# Nanobody substitutions against a Moraxellaceae DUF3168 protein

The target is a DUF3168 domain-containing protein from Moraxellaceae.

Target sequence: MNAKKLICQTLRPLVNGRVYPVQVPENSKAAVDGKSYIIYTDAATQPQTSNDGYEGHEYGLYQIDVYSPSYETTDELMMQVINALNNIKAEIGSRQSIPDPNPKLYRQTLDIHVWGTTF

Starting nanobody (VHH), numbered sequentially along the chain: QVKLEESGGGSVQAGGSLRLSCAASGHISSYYTAGWFRQVPGKEREGVARISIFSGRTWYADSVRDRFTISQDNAKNTVYLQMNSLKLEDTAIYYCTLGTNIDIDETNELDVWGQGTQVTVSS

A model of the two together, with the target as the first chain:
Amino acid sequence: MNAKKLICQTLRPLVNGRVYPVQVPENSKAAVDGKSYIIYTDAATQPQTSNDGYEGHEYGLYQIDVYSPSYETTDELMMQVINALNNIKAEIGSRQSIPDPNPKLYRQTLDIHVWGTTF
Amino acid sequence: QVKLEESGGGSVQAGGSLRLSCAASGHISSYYTAGWFRQVPGKEREGVARISIFSGRTWYADSVRDRFTISQDNAKNTVYLQMNSLKLEDTAIYYCTLGTNIDIDETNELDVWGQGTQVTVSS
């Protein structure tokens, strides 16, 4: 399964399907208002190779951002994200809180590494 | 397979108290929240209270805040809803749930639901 698809499929149940690549699209901005949601971004990918060349696998660095209208819910959501990603054997990296320009939103970011197929 | 056994419902006069219990059995490790929704016939279900299984943090609907208390006993896989100062508008079928959604009002197809227990508040 593609790593982005696996990440998205894994995280959708936490936020009623509000998982988006890169940014919330314009036609979804009303749907996230006052709600928790998740953004994932592929930061880097490396095709895994061997002596015989390309193996059809990739090992990717992804950034997962969680957003919520409250600090406590944002923190709890990130804990649930980490647990769900552990179940798909993602390698959990750094975690930090990032101030959002919108003062009504709280944000935490998580770096992860995931194995997946390029097909 | 997960099963939920609910108890504690019944009839009570306004101003009275009831305590609901929900015991979970089976493979529950995929669920992050437990709590109650309620439904008045002819209306949509609404979230009442939720607790994070791992952190113990709680959420309450505004209509029950300061009157209802959710708690858990993880040794028994049981969640409790203490309902105090009951009002006529608290009359509903109360459903115990295990779920994944972080926001209190939201459900998905992975959620587990009890059969429901009737709570009736009379004047």

All structures and outcomes here are computed: predictions decide how each design ranks, and nothing is measured in an assay.

## CDR1 and CDR3 near the target's Q80 and N16

Step 1 introduces Y32D+N101R, and predicted affinity falls sharply from that of the starting design. In CDR1, Y32 originally lies against the target's L14, Q80 and N83 and hydrogen-bonds to N83. In CDR3, N101 hydrogen-bonds to the backbone of target N16. The variant cannot be placed reliably, so the cost of putting a charge at either site is unresolved.

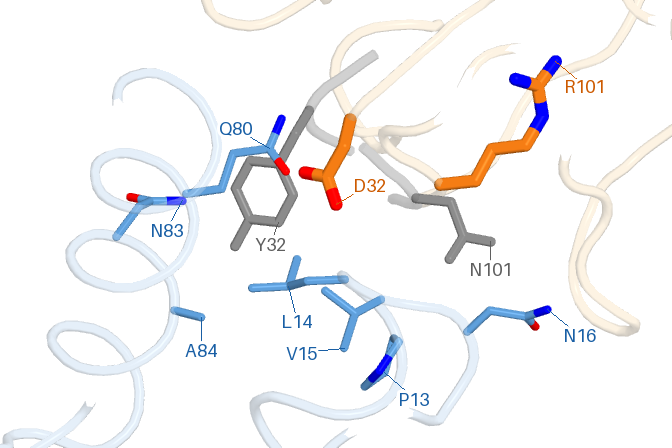
Y32D+N101R near target L14, N16, Q80 and N83, with old side chains in gray, new ones in orange and target residues in blue. Each close-up shows one of several predicted models, with close polar atoms joined by dashes; some don't hold up in repeat predictions, and the text doesn't count them.

With Y32I+E109P, step 2 ranks higher than the start and becomes the best design so far. The smaller I32 keeps only the contact with target Q80, and position 109 makes no steady contact before or after. Binder E106 moves against target K35 and away from N16, while N101 and N108 lose their hydrogen bonds to the target backbone. These contacts do not explain the gain, although proline may stiffen CDR3.

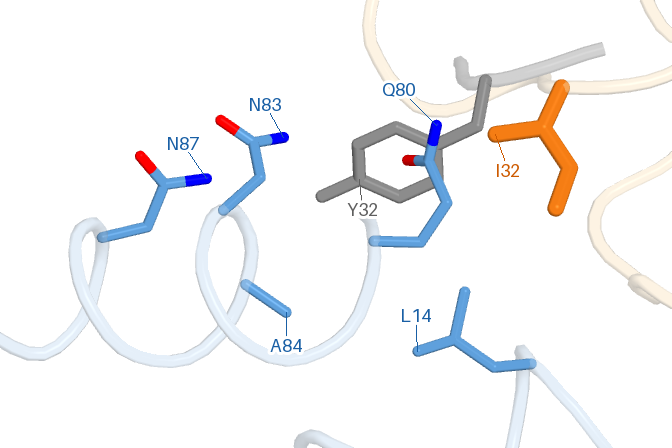
Y32I beside target L14, Q80 and N83.

## CDR2 at the target's E76, and CDR3 at its R18

Step 3, S55K+R57K+N101H, is strongly disfavored by the calculation. In the best design so far, S55 of CDR2 hydrogen-bonds to target E76, while R57 forms a salt bridge with E76 and a hydrogen bond with T73. Binder N101 only brushes the target's P13 to N16 stretch and R18. No dependable complex emerges. Lysine can pair with glutamate, but may not reproduce the geometry of serine's short hydroxyl or arginine's broad guanidinium.

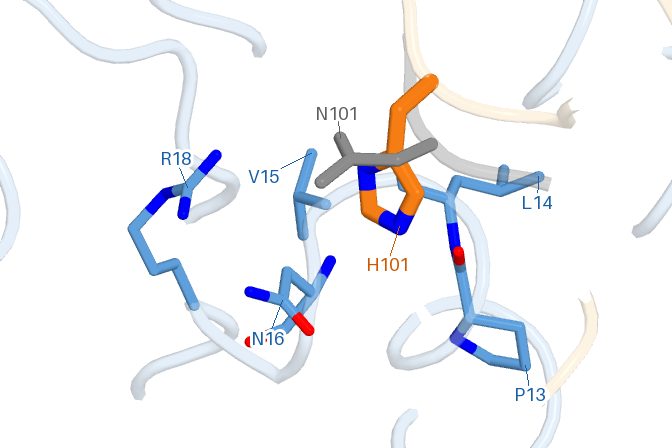
N101H beside target P13, L14, V15, N16 and R18.

Step 4 makes R57E+D103N+L110G and ranks far lower. R57E puts an acid where the binder meets target E76. D103N neutralizes a CDR3 residue that forms a salt bridge with target R18 and hydrogen-bonds to S36, and L110G removes a side chain resting on target P13. Charge repulsion and lost packing are both plausible, but the binding mode is too uncertain to distinguish them.

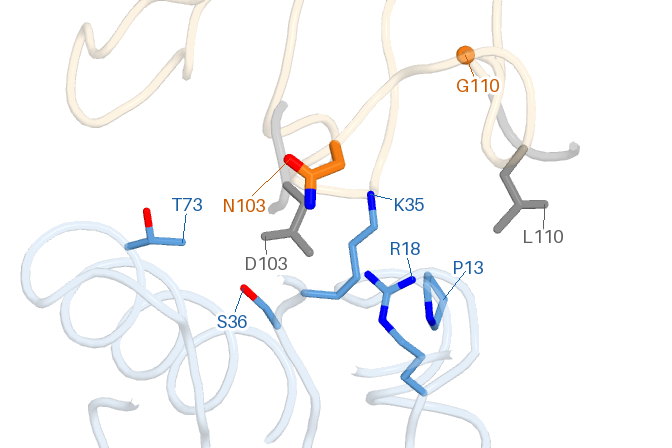
D103N+L110G near target P13, R18 and S36, superimposed on the earlier design's pose.

In step 5, S52N+N101Y+D103S brings a large fall in predicted affinity. The substitutions enlarge a serine that hydrogen-bonds to target E76, put a ring beside the target's P13 to N16 stretch, and remove the charge paired with target R18. Crowding could contribute, though the model settles on no clear arrangement.

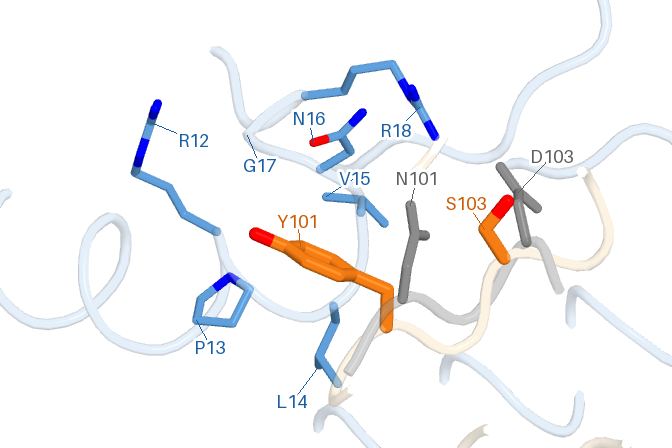
N101Y+D103S near target P13, N16 and R18, superimposed on the earlier design's pose.

Step 6 combines R57Y+T100N+D103E, which the calculation disfavors by a wide margin. Binder T100 normally rests on target P13 and hydrogen-bonds to its backbone, a pairing suited to threonine's methyl and hydroxyl groups. Tyrosine at 57 cannot form the salt bridge with target E76. The variant has no trustworthy placement, so retaining an acid at 103 is not enough in this combination.

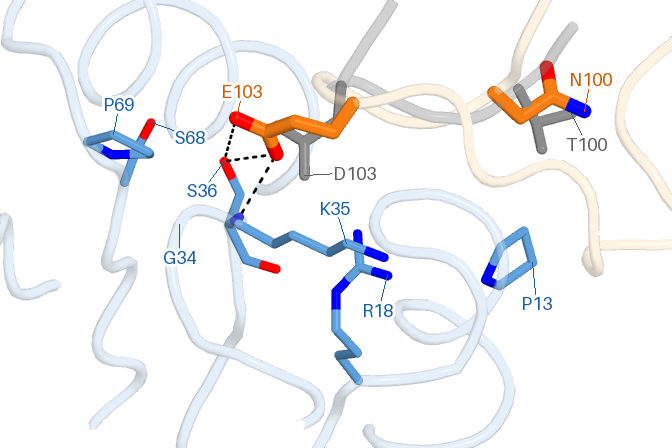
D103E+T100N near target P13, R18, K35 and S36.

For I28T+F54Q+N108D, step 7, predicted affinity rises, and all three substitutions are carried forward. Position 28 in CDR1 has no steady target contact in either form. In CDR2, Q54 only grazes target Q80, against which F54 lay. D108 in CDR3, like the asparagine before it, skims target P13 and N16. The clearest gain is indirect: binder E106 returns to target N16 and hydrogen-bonds to it. Extra negative charge may also suit the target's R18 and K35, but no substitution can be credited alone.

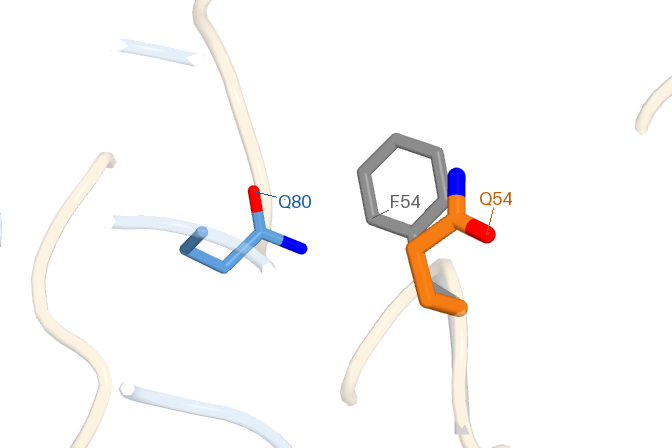
F54Q beside target Q80.

## CDR3 between the target's L14 and L77

Step 8 applies I102H+E106K+D108I and ranks far below the best design so far. Binder I102 shares a backbone hydrogen bond with target L14 and nestles against T73, E76 and L77 on a target helix. Binder E106 forms salt bridges with target R18 and K35. The new complex is poorly defined. A polar ring may fit badly beside L77, and swapping the acids for lysine and isoleucine probably weakens attraction to the basic patch.

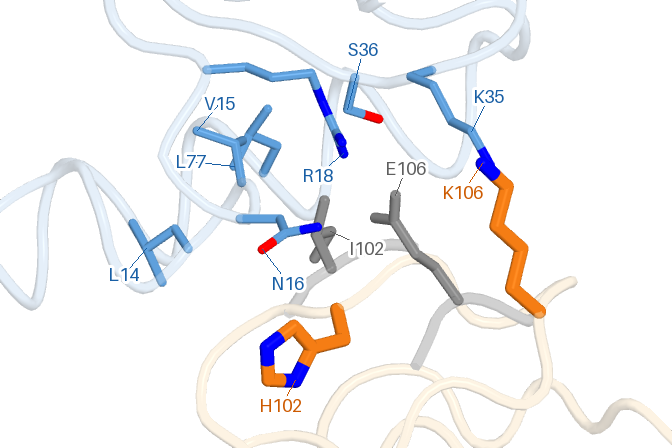
I102H+E106K near target L14, R18, K35 and L77, superimposed on the earlier design's pose.

T100I+N101R+I102L, in step 9, makes predicted affinity fall steeply. Position 100 loses its hydroxyl beside target P13, position 101 gains a positive charge near target R18, and position 102 stays hydrophobic but branches differently. N101R also appears in step 1, which makes it suspect. Neither variant isolates it, however, and neither yields a reliable structure of the complex.

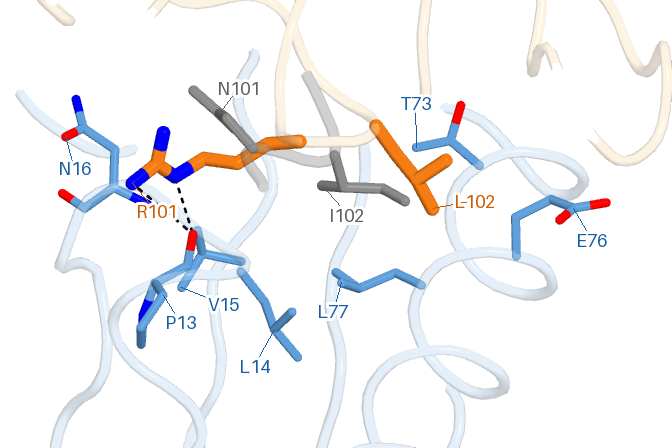
I102L+N101R near target L14, N16, E76 and L77.

Step 10 tests I102T+E106D+T107G, and the design ranks much lower. Threonine offers less nonpolar surface to target L77, and aspartate has a shorter reach toward target R18 and K35. Glycine may loosen CDR3 at a position that only brushes target N16. These remain inferences, because the nanobody's placement is uncertain.

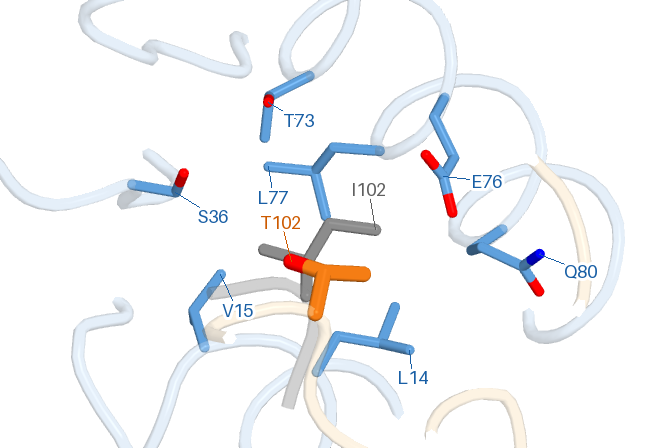
I102T near target L14, T73, E76 and L77, superimposed on the earlier design's pose.

Step 11, N101V+D103L+I104V, is favored by the calculation and becomes the best design so far. V101 sits against target L14 and V15, which asparagine only grazed. V104 meets target P69 and T73, whereas I104 had no steady partner. L103 gives up the aspartate's bonds to target R18 and S36 and makes only glancing contact with T73.

The rest of CDR3 adjusts. D108 now forms a salt bridge with target R18 and lies against N16, and T107 hydrogen-bonds to target K35. Meanwhile I102 leaves target T73, and E106 leaves N16. The gain plausibly reflects added hydrophobic contact, with D108 taking over the charge pairing. An acid at 103 is therefore dispensable here, so its loss alone may not explain steps 4 and 5.

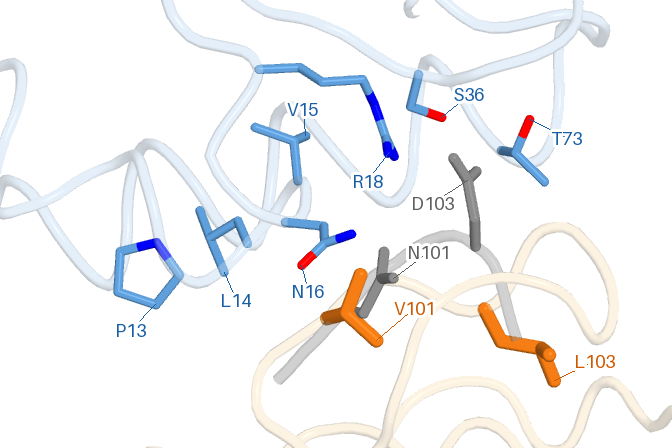
N101V+D103L near target L14, V15, R18, S36 and T73.

## CDR3 and CDR2 at the target's N16, R18 and E76

Step 12 introduces V104F+D108N+P109E, and predicted affinity falls markedly. The nanobody shifts on the target. F104 merely grazes target E76, leaving the P69 and T73 site that valine occupied. N108 hydrogen-bonds to target N16 but cannot keep the salt bridge with R18, and E109 loses the contact with N16 that proline had acquired.

Although binder E106 pairs with target R18, the loop's hold weakens elsewhere. T100 no longer rests on target P13, V101 leaves V15, and I102 loses its backbone hydrogen bond to L14. The bulky ring, the lost charge or the loss of proline's rigidity could each displace the loop.

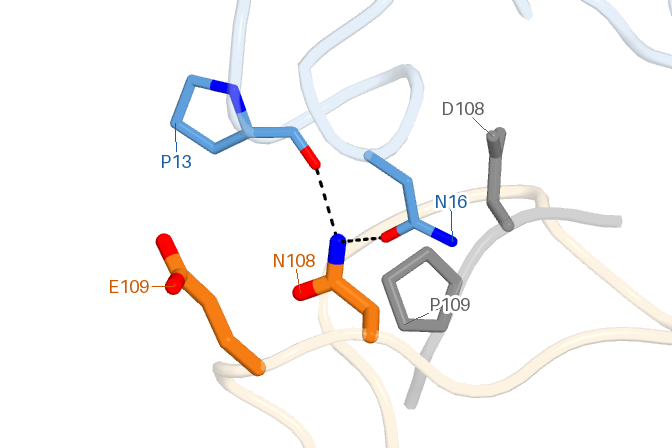
D108N+P109E near target P13 and N16, with the old binder superimposed on the new pose.

With V101D+D108Q+P109V, step 13 ranks far lower than the best design so far. It places a carboxylate where valine meets the target's nonpolar L14 and V15, neutralizes the partner of target R18, and replaces the proline beside target N16. Burying an unpaired charge would be costly, but no convincing binding mode is found to support that explanation.

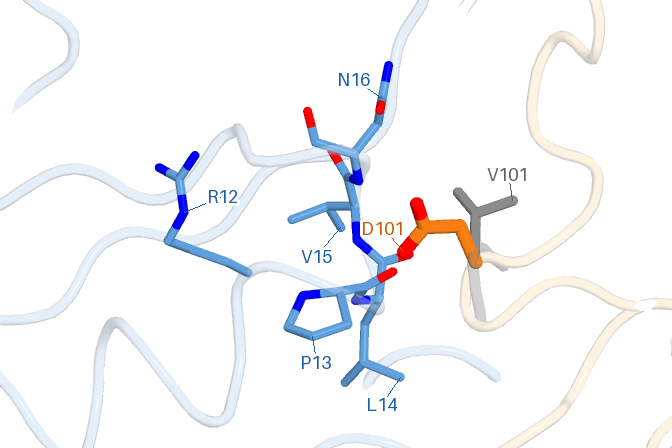
V101D near target L14, V15 and N16, superimposed on the earlier design's pose.

The calculation strongly disfavors step 14, V101P+D108L. Both new residues are nonpolar, but leucine cannot form a salt bridge with target R18. Proline may also distort the backbone just before binder I102, which bonds to target L14. The predicted complex is too uncertain to separate these effects.

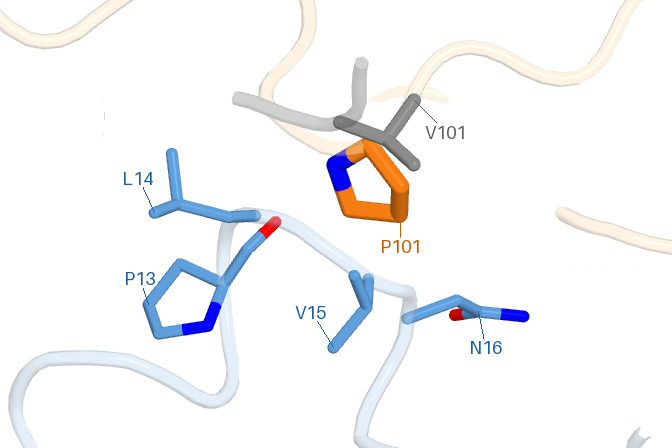
V101P near target P13, L14 and V15, superimposed on the earlier design's pose.

Step 15 makes I32V+R57N+D108T, with a large fall in predicted affinity. It shortens the side chain touching target Q80 and removes the charges paired with target E76 and R18. By this stage R57 also lies against target E72. The variant has no secure placement, and the lost salt bridges seem a likelier cause than the trimmed methyl group.

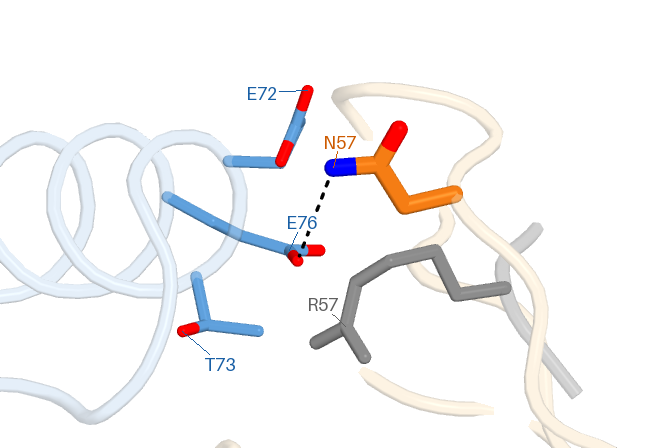
R57N beside target E72, T73 and E76.

## The interface as a whole

The best design overall comes from step 11 and carries I28T+Y32I+F54Q+N101V+D103L+I104V+N108D+E109P. It ranks far higher than the starting nanobody, and its interface is predicted with confidence.

Final sequence: QVKLEESGGGSVQAGGSLRLSCAASGHTSSYITAGWFRQVPGKEREGVARISIQSGRTWYADSVRDRFTISQDNAKNTVYLQMNSLKLEDTAIYYCTLGTVILVDETDPLDVWGQGTQVTVSS

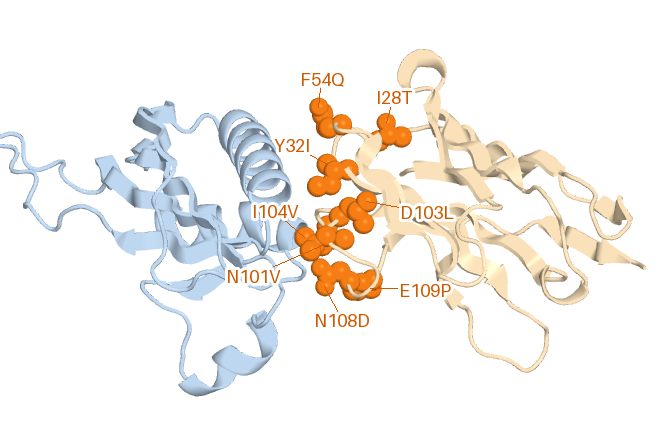
The final complex, with the target in pale blue, the binder in pale orange and side chains that differ from the start as orange spheres.

The predictions favor a CDR3 with compact, branched side chains. Binder T100 sits on target P13 and bonds to its backbone, V101 covers L14 and V15, and V104 meets P69 and T73. Binder I102 lies against target E76 and L77 while pairing with the backbone of L14. At the margins, binder P109 rests against target N16, and I32 suffices at Q80 without an aromatic ring.

Around this core, the predictions favor complementary polar groups. Target E76 takes hydrogen bonds from the small hydroxyls of binder S52 and S55 and a salt bridge from R57. Target R18 pairs with an acid, here binder D108, and K35 with the hydrogen-bonding T107.

The calculation disfavors combinations that replace T100, I102 or R57, put a charge, an aromatic ring or proline at 101, place phenylalanine at 104, or remove the acid at 108 once it pairs with target R18. Because every step changes several residues, these preferences describe combinations and remain tentative for any single position.